A binder for this site on a bacterial DUF1805 domain-containing protein has to satisfy several kinds of chemistry at once. An exposed strand offers backbone hydrogen bonds, while the neighbouring helices present small nonpolar patches among glutamate, aspartate and lysine side chains. The problem is to cover those patches without stranding polar groups away from both water and a partner.

The target sequence is: MAWNLQVQSIESPAGVALGVRIGNPQNPEKATIIVLIGHKGMIVCRNFDIAALEQRGVAAARVQGITSFGEALTAPIESCTAQARQMGVTEGMKGADALARFL

The starting binder, a nanobody of 126 residues, is: QVQLVESGGGLVQAGGSLRLSCAVSGRTDGVLVAGWFRQAPGKEREFVATILLKYGIRLYADSVKGRFTISRDTAKNMVFLQMNSLKIEDTALYYCAVIVGEDADDFLKPSSYDYWGQGTQVTVSS

Here is the predicted structure of the unmutated complex.
Amino acid sequence: MAWNLQVQSIESPAGVALGVRIGNPQNPEKATIIVLIGHKGMIVCRNFDIAALEQRGVAAARVQGITSFGEALTAPIESCTAQARQMGVTEGMKGADALARFL
Amino acid sequence: QVQLVESGGGLVQAGGSLRLSCAVSGRTDGVLVAGWFRQAPGKEREFVATILLKYGIRLYADSVKGRFTISRDTAKNMVFLQMNSLKIEDTALYYCAVIVGEDADDFLKPSSYDYWGQGTQVTVSS
Repeated sequence: MAWNLQVQSIESPAGVALGVRIGNPQNPEKATIIVLIGHKGMIVCRNFDIAALEQRGVAAARVQGITSFGEALTAPIESCTAQARQMGVTEGMKGADALARFL
Repeated sequence: QVQLVESGGGLVQAGGSLRLSCAVSGRTDGVLVAGWFRQAPGKEREFVATILLKYGIRLYADSVKGRFTISRDTAKNMVFLQMNSLKIEDTALYYCAVIVGEDADDFLKPSSYDYWGQGTQVTVSS
């Protein structure tokens, strides 16, 4: 079994984000890592430490319970860094709404 | 209700191009997501491309990435799929579909889509 790496540009009129998914070889339907990286900040999966990202000055918003880029875009933000909050990200908004602020 | 009509399918040589169109009519103000799916004989319907209409965010299946482009014309209520560098394995019945309302689950799954067109056949020959 091999680790699966998926990389996709996520395009919009406002900008391009980079989607990175690292699939779990023991359970291909689950992801170990999913991130959507915009120019100004990123959507991250539950395996990321929001407090640590905040200490480093990163605009980040975290979602959980996701297995795909599509699910990340529809899932509610569970927590975010102060930097993301300053950009208008709030808990409960959809990932797509948060990503739009990071483009 | 929302009605979807696909067009632009046909027979094309491998390496060629086609542009599929999806005319969206009815109560279109609630449409959140438009997508293209396809179904080959004996296979399950599979995701091809989707566009989140609010932000124009586009996603593609790995098998079509770099070859297909989803787009829209807001003024005409049209969604398009530009298919380039077509391969024999792209042969399928192609469906346009939309999600309406406030909630969209995983829009890569057919089960998340509320309204479907009848499909347009794309056949790629060698």

All structures here are computed rather than measured, as is every verdict on whether binding rises, falls or holds. Numbering runs sequentially along each chain, not by an antibody scheme, and residues belong to the binder unless marked as the target's. Each design applies one or more swaps to the incumbent, the best binder so far.

Would p.Tyr55Ile/p.Leu108Ile, in CDR2 and CDR3 respectively, hurt how this binder sticks to the target?

Result: Yes, it is predicted to hurt badly. Tyr55 rests against target Ala96, Asp97 and Ala100 and hydrogen-bonds to that aspartate, while Leu108 only grazes target Ser68 and Gly70. The variant cannot be placed reliably. Losing the tyrosine is a plausible cause, but the paired swaps cannot be separated, and neither is kept.

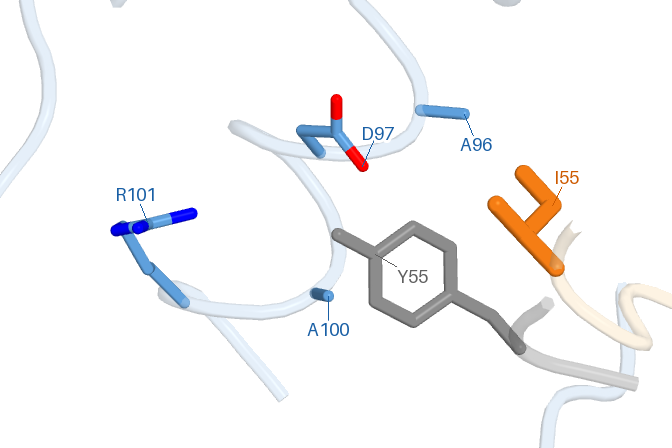
The p.Tyr55Ile swap, with the old side chain gray, the new one orange, and target Ala96, Asp97, Ala100 and Arg101 blue. Here and below, any dashes link polar atoms that lie close in one sampled model; only those that persist from model to model count as bonds in the text.

Gain, loss or no change from p.Arg58Lys in CDR2?

Result: No real change is predicted, so Arg58 stays. Both residues pair their backbone with that of target Glu11, a hydrogen bond that needs no side-chain atoms, and both carry a positive charge.

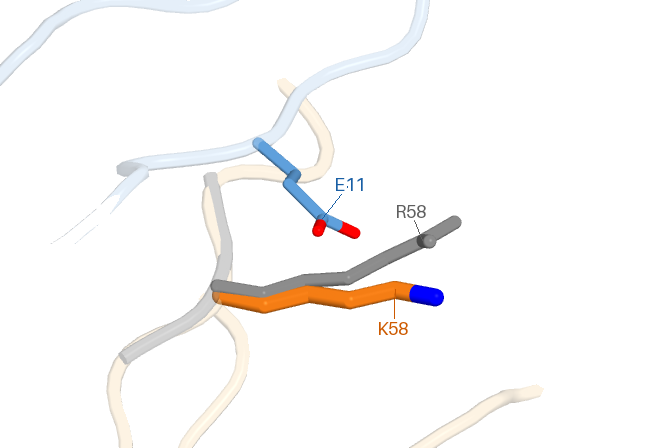
The p.Arg58Lys swap beside target Glu11.

Which better describes the p.Tyr55Asp design: a stronger binder than the incumbent, or a weaker one?

Result: A much weaker one, by prediction, and no dependable pose emerges. Aspartate removes the ring that covers the target helix and would put a negative charge near target Asp97, probably trading a hydrogen bond for repulsion.

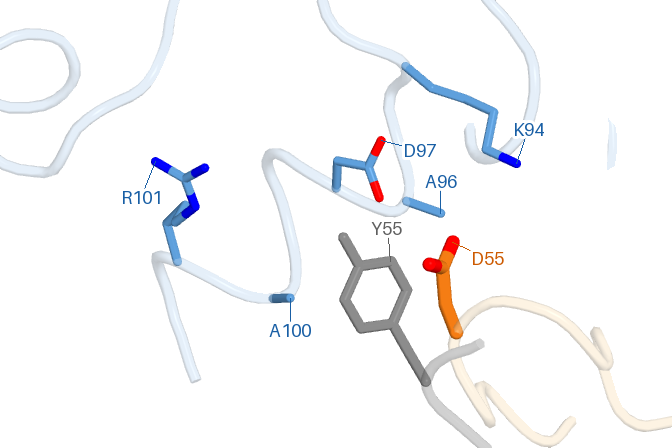
The p.Tyr55Asp swap near target Lys94, Ala96, Asp97 and Ala100.

Is the p.Asp106His design, altered in CDR3, a stronger or weaker binder than the incumbent?

Result: Weaker, as modelled. Asp106 hydrogen-bonds to target Ser68 and lies against target Glu71 despite their like charges. Histidine removes that apparent repulsion but merely rests on the serine. The salt bridge from Lys54 to target Asp97 and the backbone hydrogen bond between Glu102 and target Lys94 also vanish, so the losses seem to outweigh any relief.

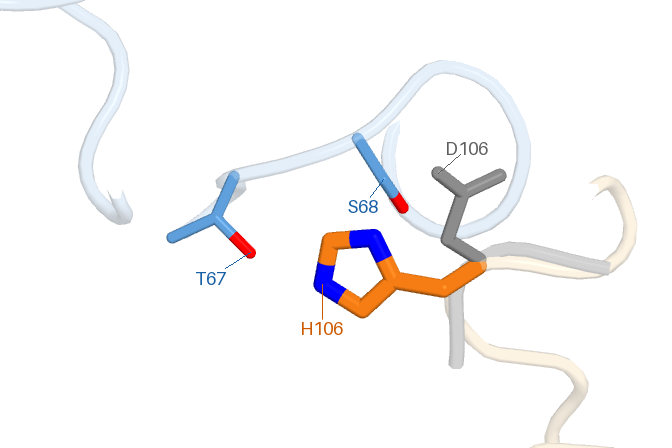
The p.Asp106His swap near target Thr67 and Ser68, with the old binder laid onto the new pose.

Would p.Asp105Asn, next door in CDR3, hurt binding?

Result: No, the prediction shows no real effect, and the incumbent stands. The backbone hydrogen bond between Asp105 and target Thr74 gives way to glancing contact with target Gly70, Glu71 and Thr74. Meanwhile Ala104 settles against that threonine, which may compensate.

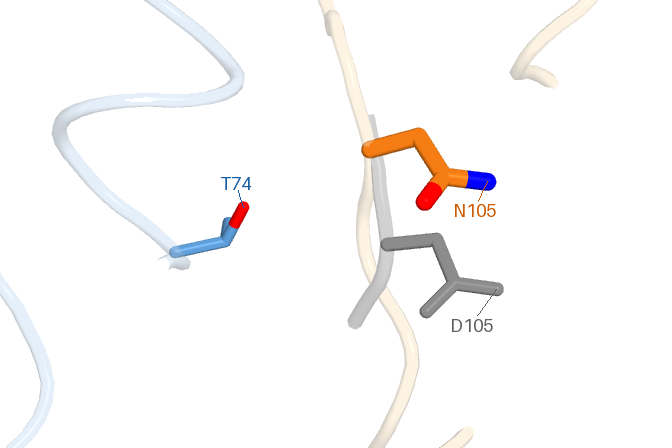
The p.Asp105Asn swap beside target Thr74.

Gain, loss or no change from p.Ala104Tyr in CDR3?

Result: A predicted gain, making this the incumbent. Alanine scarcely reaches target Thr74, whereas tyrosine lies against target Thr74 and Lys94 and forms a backbone hydrogen bond with the lysine. Glu102 loses its own bond to that lysine, and Lys109 gains a salt bridge to target Glu71. The larger side chain probably helps by covering surface that alanine leaves open, since even threonine and lysine have nonpolar parts.

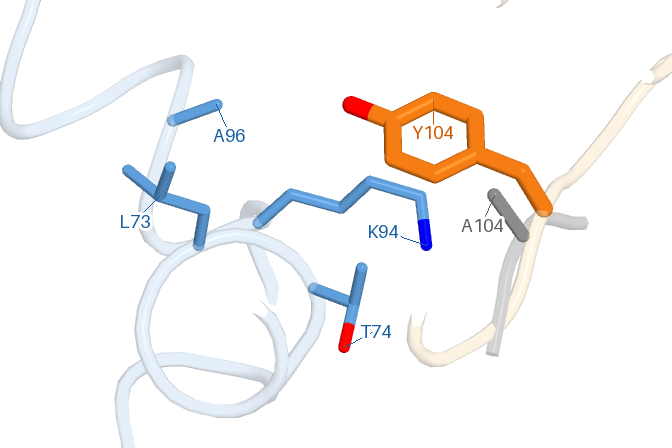
The p.Ala104Tyr swap among target Leu73, Thr74, Lys94 and Ala96.

Which better describes p.Tyr55Phe: a stronger binder than the incumbent, or a weaker one?

Result: A far weaker one, as computed. Phenylalanine preserves the packing against target Ala96, Asp97 and Ala100 but cannot hydrogen-bond to the aspartate. Because the swap removes only a hydroxyl, it points strongly to that bond as a major part of what tyrosine contributes.

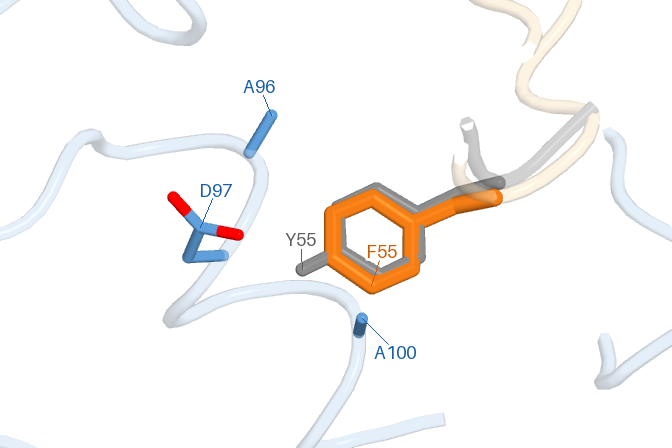
The p.Tyr55Phe swap beside target Ala96, Asp97 and Ala100.

Is the p.Ile57Arg design, altered in CDR2, a stronger or weaker binder than the incumbent?

Result: It is predicted to be far weaker, with no trustworthy pose. Ile57 lightly brushes target Ile10, Glu11, Ser12, Leu73, Ala96 and Leu99, where strand meets helices. A long, charged arginine is probably hard to fit into these largely nonpolar surroundings. Light contact does not mean that a position is free to change.

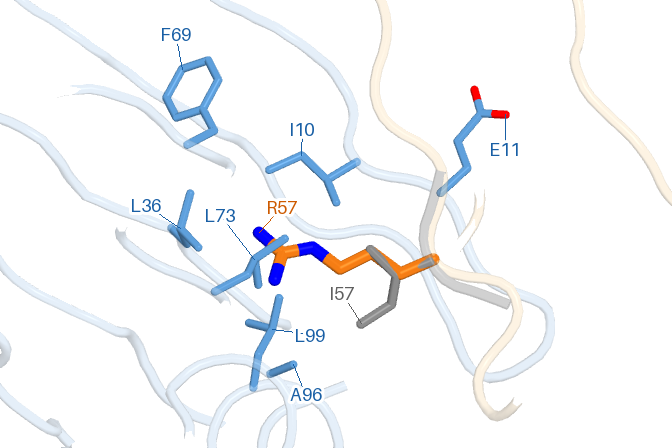
The p.Ile57Arg variant laid onto the earlier pose, near target Ile10, Leu36, Phe69, Leu73 and Leu99.

Would p.Asp106Leu hurt the binder's hold on the target?

Result: Yes, it is predicted to hurt. Leucine keeps the contact with target Glu71 and removes the like charge, yet salt bridges from Asp103 to target Lys94 and from Lys109 to target Glu71 are lost. As with histidine, the effects spread, suggesting that aspartate helps arrange the loop.

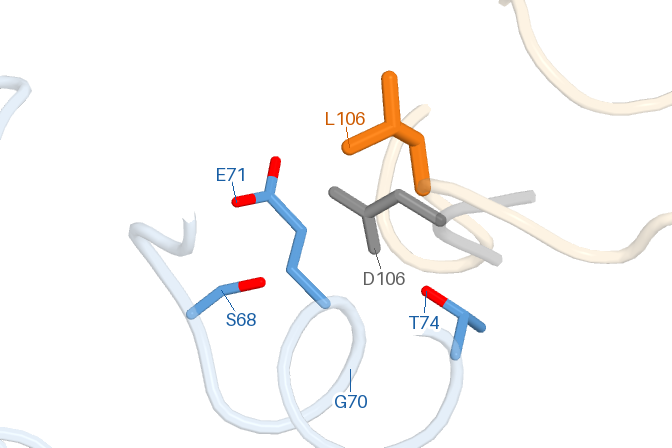
The p.Asp106Leu swap near target Ser68, Gly70, Glu71 and Thr74.

Gain, loss or no change from p.Leu52Tyr in CDR2?

Result: A computed loss. Tyrosine presses on target Ala96, which leucine hardly reaches, and backbone hydrogen bonds form between Glu102 and target Lys94 and between Asp105 and target Thr74. Against that, Asp103 loses its salt bridge to target Lys94. These mixed changes do not clearly explain the decline.

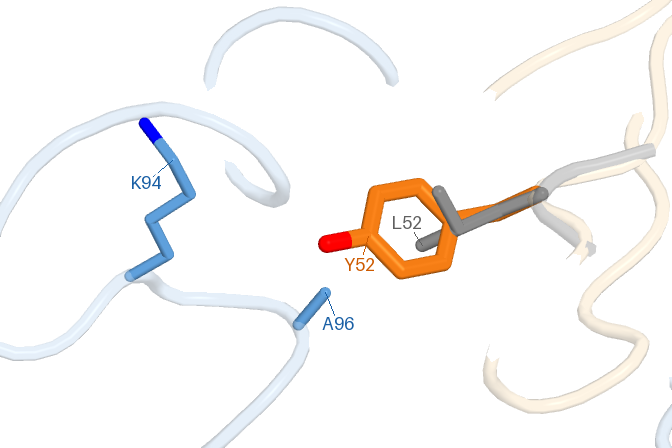
The p.Leu52Tyr swap beside target Lys94 and Ala96.

Which better describes p.Tyr55Asn: stronger than the incumbent, or weaker?

Result: Much weaker, by prediction. Asparagine retains contact with target Ala100 but loses the packing on target Ala96 and Asp97, along with the hydrogen bond. Ile57 moves against target Ala96, while Lys109 loses its bridge to target Glu71. Asparagine can donate hydrogen bonds, but it seems too short to stand in for tyrosine.

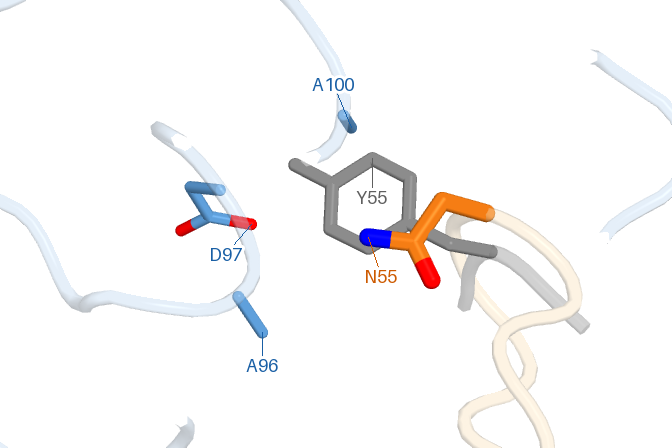
The p.Tyr55Asn swap near target Ala96, Asp97 and Ala100.

Is the p.Phe107Trp design, altered in CDR3, a stronger or weaker binder than the incumbent?

Result: Stronger, as modelled, and it becomes the incumbent. Phenylalanine contacts target Gly70, Leu73 and Thr74; tryptophan keeps the first two, and the binder's pose shifts. Ile57 now nestles against target Ser12 and Leu73, and Leu59 against target Gln8. In exchange, Lys54 loses its bridge to target Asp97, Tyr55 its packing on target Ala100, and Tyr104 its packing on target Lys94. The bigger ring may help by seating CDR2 more snugly along the strand.

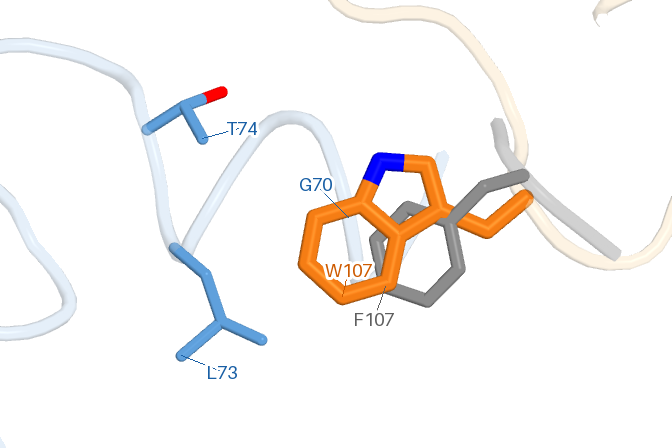
The p.Phe107Trp swap near target Gly70, Leu73 and Thr74, with the old binder laid onto the new pose.

Would p.Asp106Gln hurt how the new incumbent sticks?

Result: Yes, the predicted harm is large. In the shifted pose Asp106 rests on target Ser68, and with glutamine no reliable placement is found. Histidine, leucine and glutamine all fall short here, which suggests a need for aspartate's short, charged side chain.

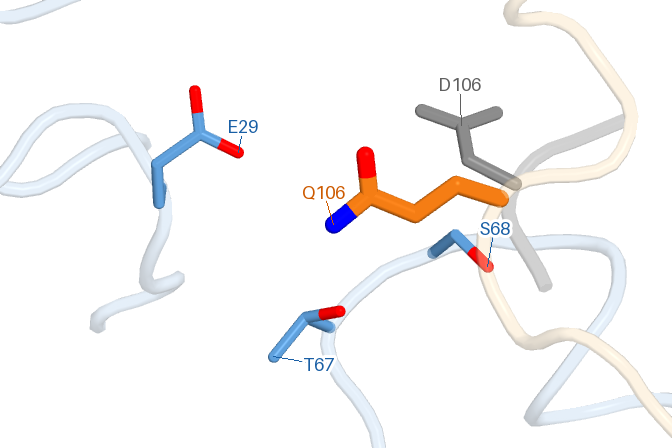
The p.Asp106Gln variant laid onto the earlier pose, near target Glu29, Thr67 and Ser68.

Gain, loss or no change from p.Gly56Tyr in CDR2?

Result: A large predicted loss. Glycine skims target Glu11, Ser12 and Pro13. Tyrosine leans on the proline and Arg58 gains a salt bridge to target Glu11, but Ile57 no longer packs against target Ser12. The loop may need glycine's small size or backbone freedom more than these added contacts.

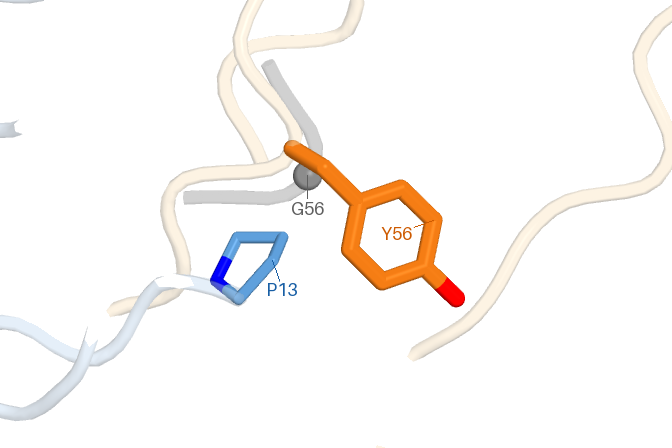
The p.Gly56Tyr swap beside target Pro13.

Which better describes p.Tyr104Leu/p.Asp105Arg: a stronger binder than the incumbent, or a weaker one?

Result: A stronger binder, by prediction, and both swaps carry forward. Tyr104 by now packs only against target Thr74, whereas leucine fits against target Glu71, Thr74 and Ala75. Arg105, like the aspartate, just grazes target Ser68, Gly70 and Glu71, although its charge may suit that glutamate better. Glu102 gains a salt bridge to target Lys94, and framework Lys65 loses a hydrogen bond to target Ser9. Neither swap can be credited alone.

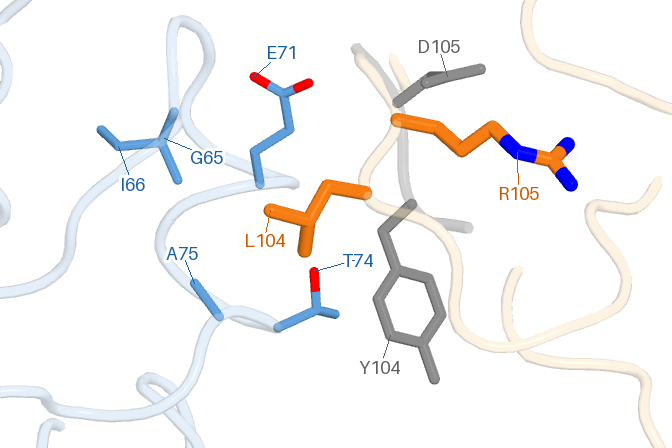
The p.Tyr104Leu/p.Asp105Arg swaps near target Glu71, Thr74 and Ala75.

Is p.Arg58Tyr a stronger or weaker binder than the incumbent?

Result: Weaker, as computed. Tyrosine keeps the backbone pairing with target Glu11 and adds packing there, but Ile57 loses its close contact with target Ser12. Since lysine is tolerated, a flexible, positive side chain may suit this acidic neighbour better than a ring does.

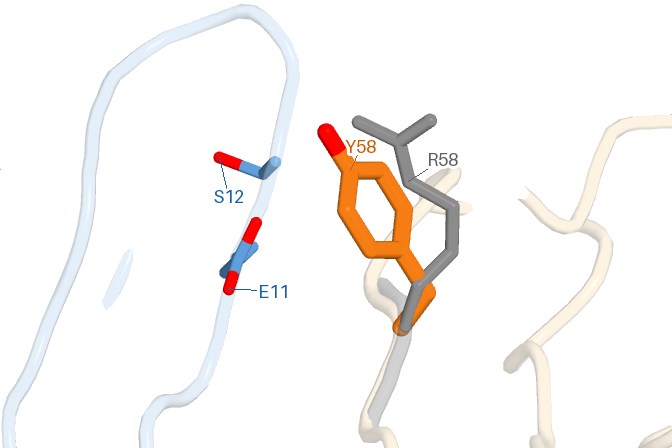
The p.Arg58Tyr swap beside target Glu11 and Ser12.

Would p.Arg105Ile hurt binding?

Result: Yes, it is predicted to hurt a great deal. Both side chains only brush target Ser68, Gly70 and Glu71, so the contacts offer no explanation. With aspartate, asparagine and arginine all workable, this position may prefer a polar residue.

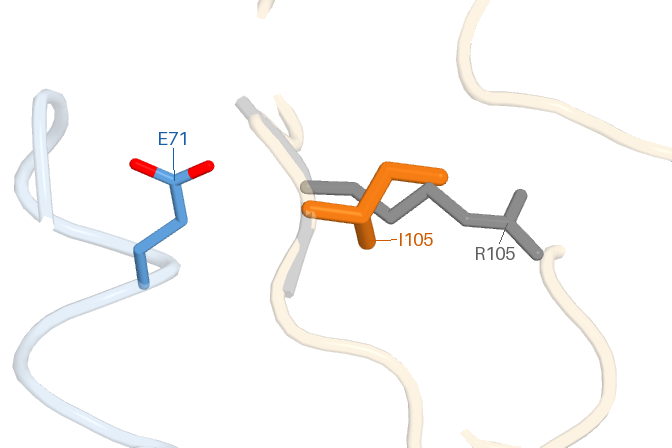
The p.Arg105Ile swap beside target Glu71.

Gain, loss or no change from p.Leu104Ile?

Result: A large modelled loss. Isoleucine keeps the packing on target Glu71 and Ala75 but gives up target Thr74, which Trp107 picks up. The two residues are isomers, so shape is the likely issue: branching next to the backbone may prevent the fit against the threonine that leucine and tyrosine both achieve.

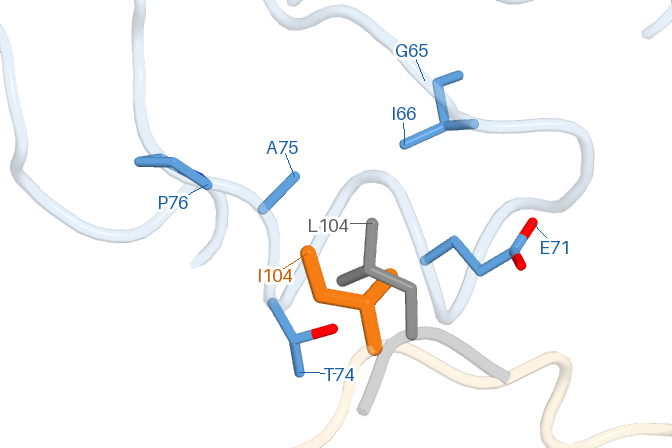
The p.Leu104Ile swap near target Glu71, Thr74, Ala75 and Pro76.

The best design overall carries p.Ala104Leu/p.Asp105Arg/p.Phe107Trp relative to the start and is predicted to bind far better. Its sequence is: QVQLVESGGGLVQAGGSLRLSCAVSGRTDGVLVAGWFRQAPGKEREFVATILLKYGIRLYADSVKGRFTISRDTAKNMVFLQMNSLKIEDTALYYCAVIVGEDLRDWLKPSSYDYWGQGTQVTVSS

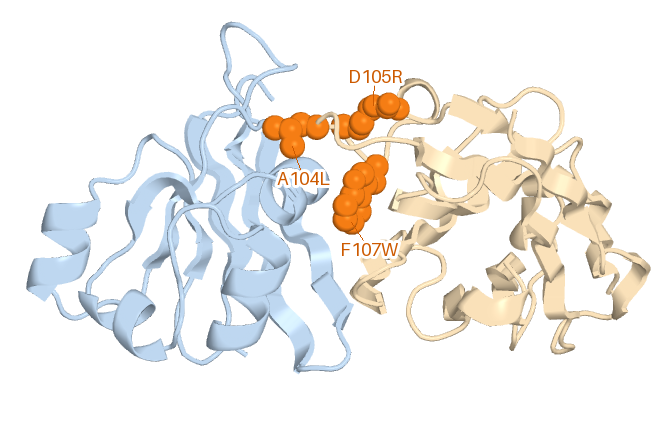
The whole final complex, with the target pale blue, the binder pale orange and the side chains that differ from the start as orange spheres.

The predictions favor a binder that holds the target's strand and helices together. Along the strand, Arg58 and framework Tyr60 make backbone hydrogen bonds to target Glu11 and Gln8 respectively, and Leu59 covers target Gln8 and Ile10. Position 58 does equally well with arginine or lysine. CDR2 does best with tyrosine at 55, its hydroxyl reaching target Asp97, glycine at 56, and nonpolar isoleucine at 57 between strand and helices.

In CDR3, the favored arrangement puts leucine at 104 against target Glu71, Thr74 and Ala75, paired with arginine at 105. Aspartate at 106 rests on target Ser68, tryptophan at 107 covers target Gly70 and Leu73, and Glu102 bridges to target Lys94. The predictions argue against replacing Tyr55 or Asp106, putting arginine at 57, introducing tyrosine at 52, 56 or 58, or using isoleucine at 104 or 105. An added contact or a removed like charge is worth having only when weighed against what shifts elsewhere in the interface.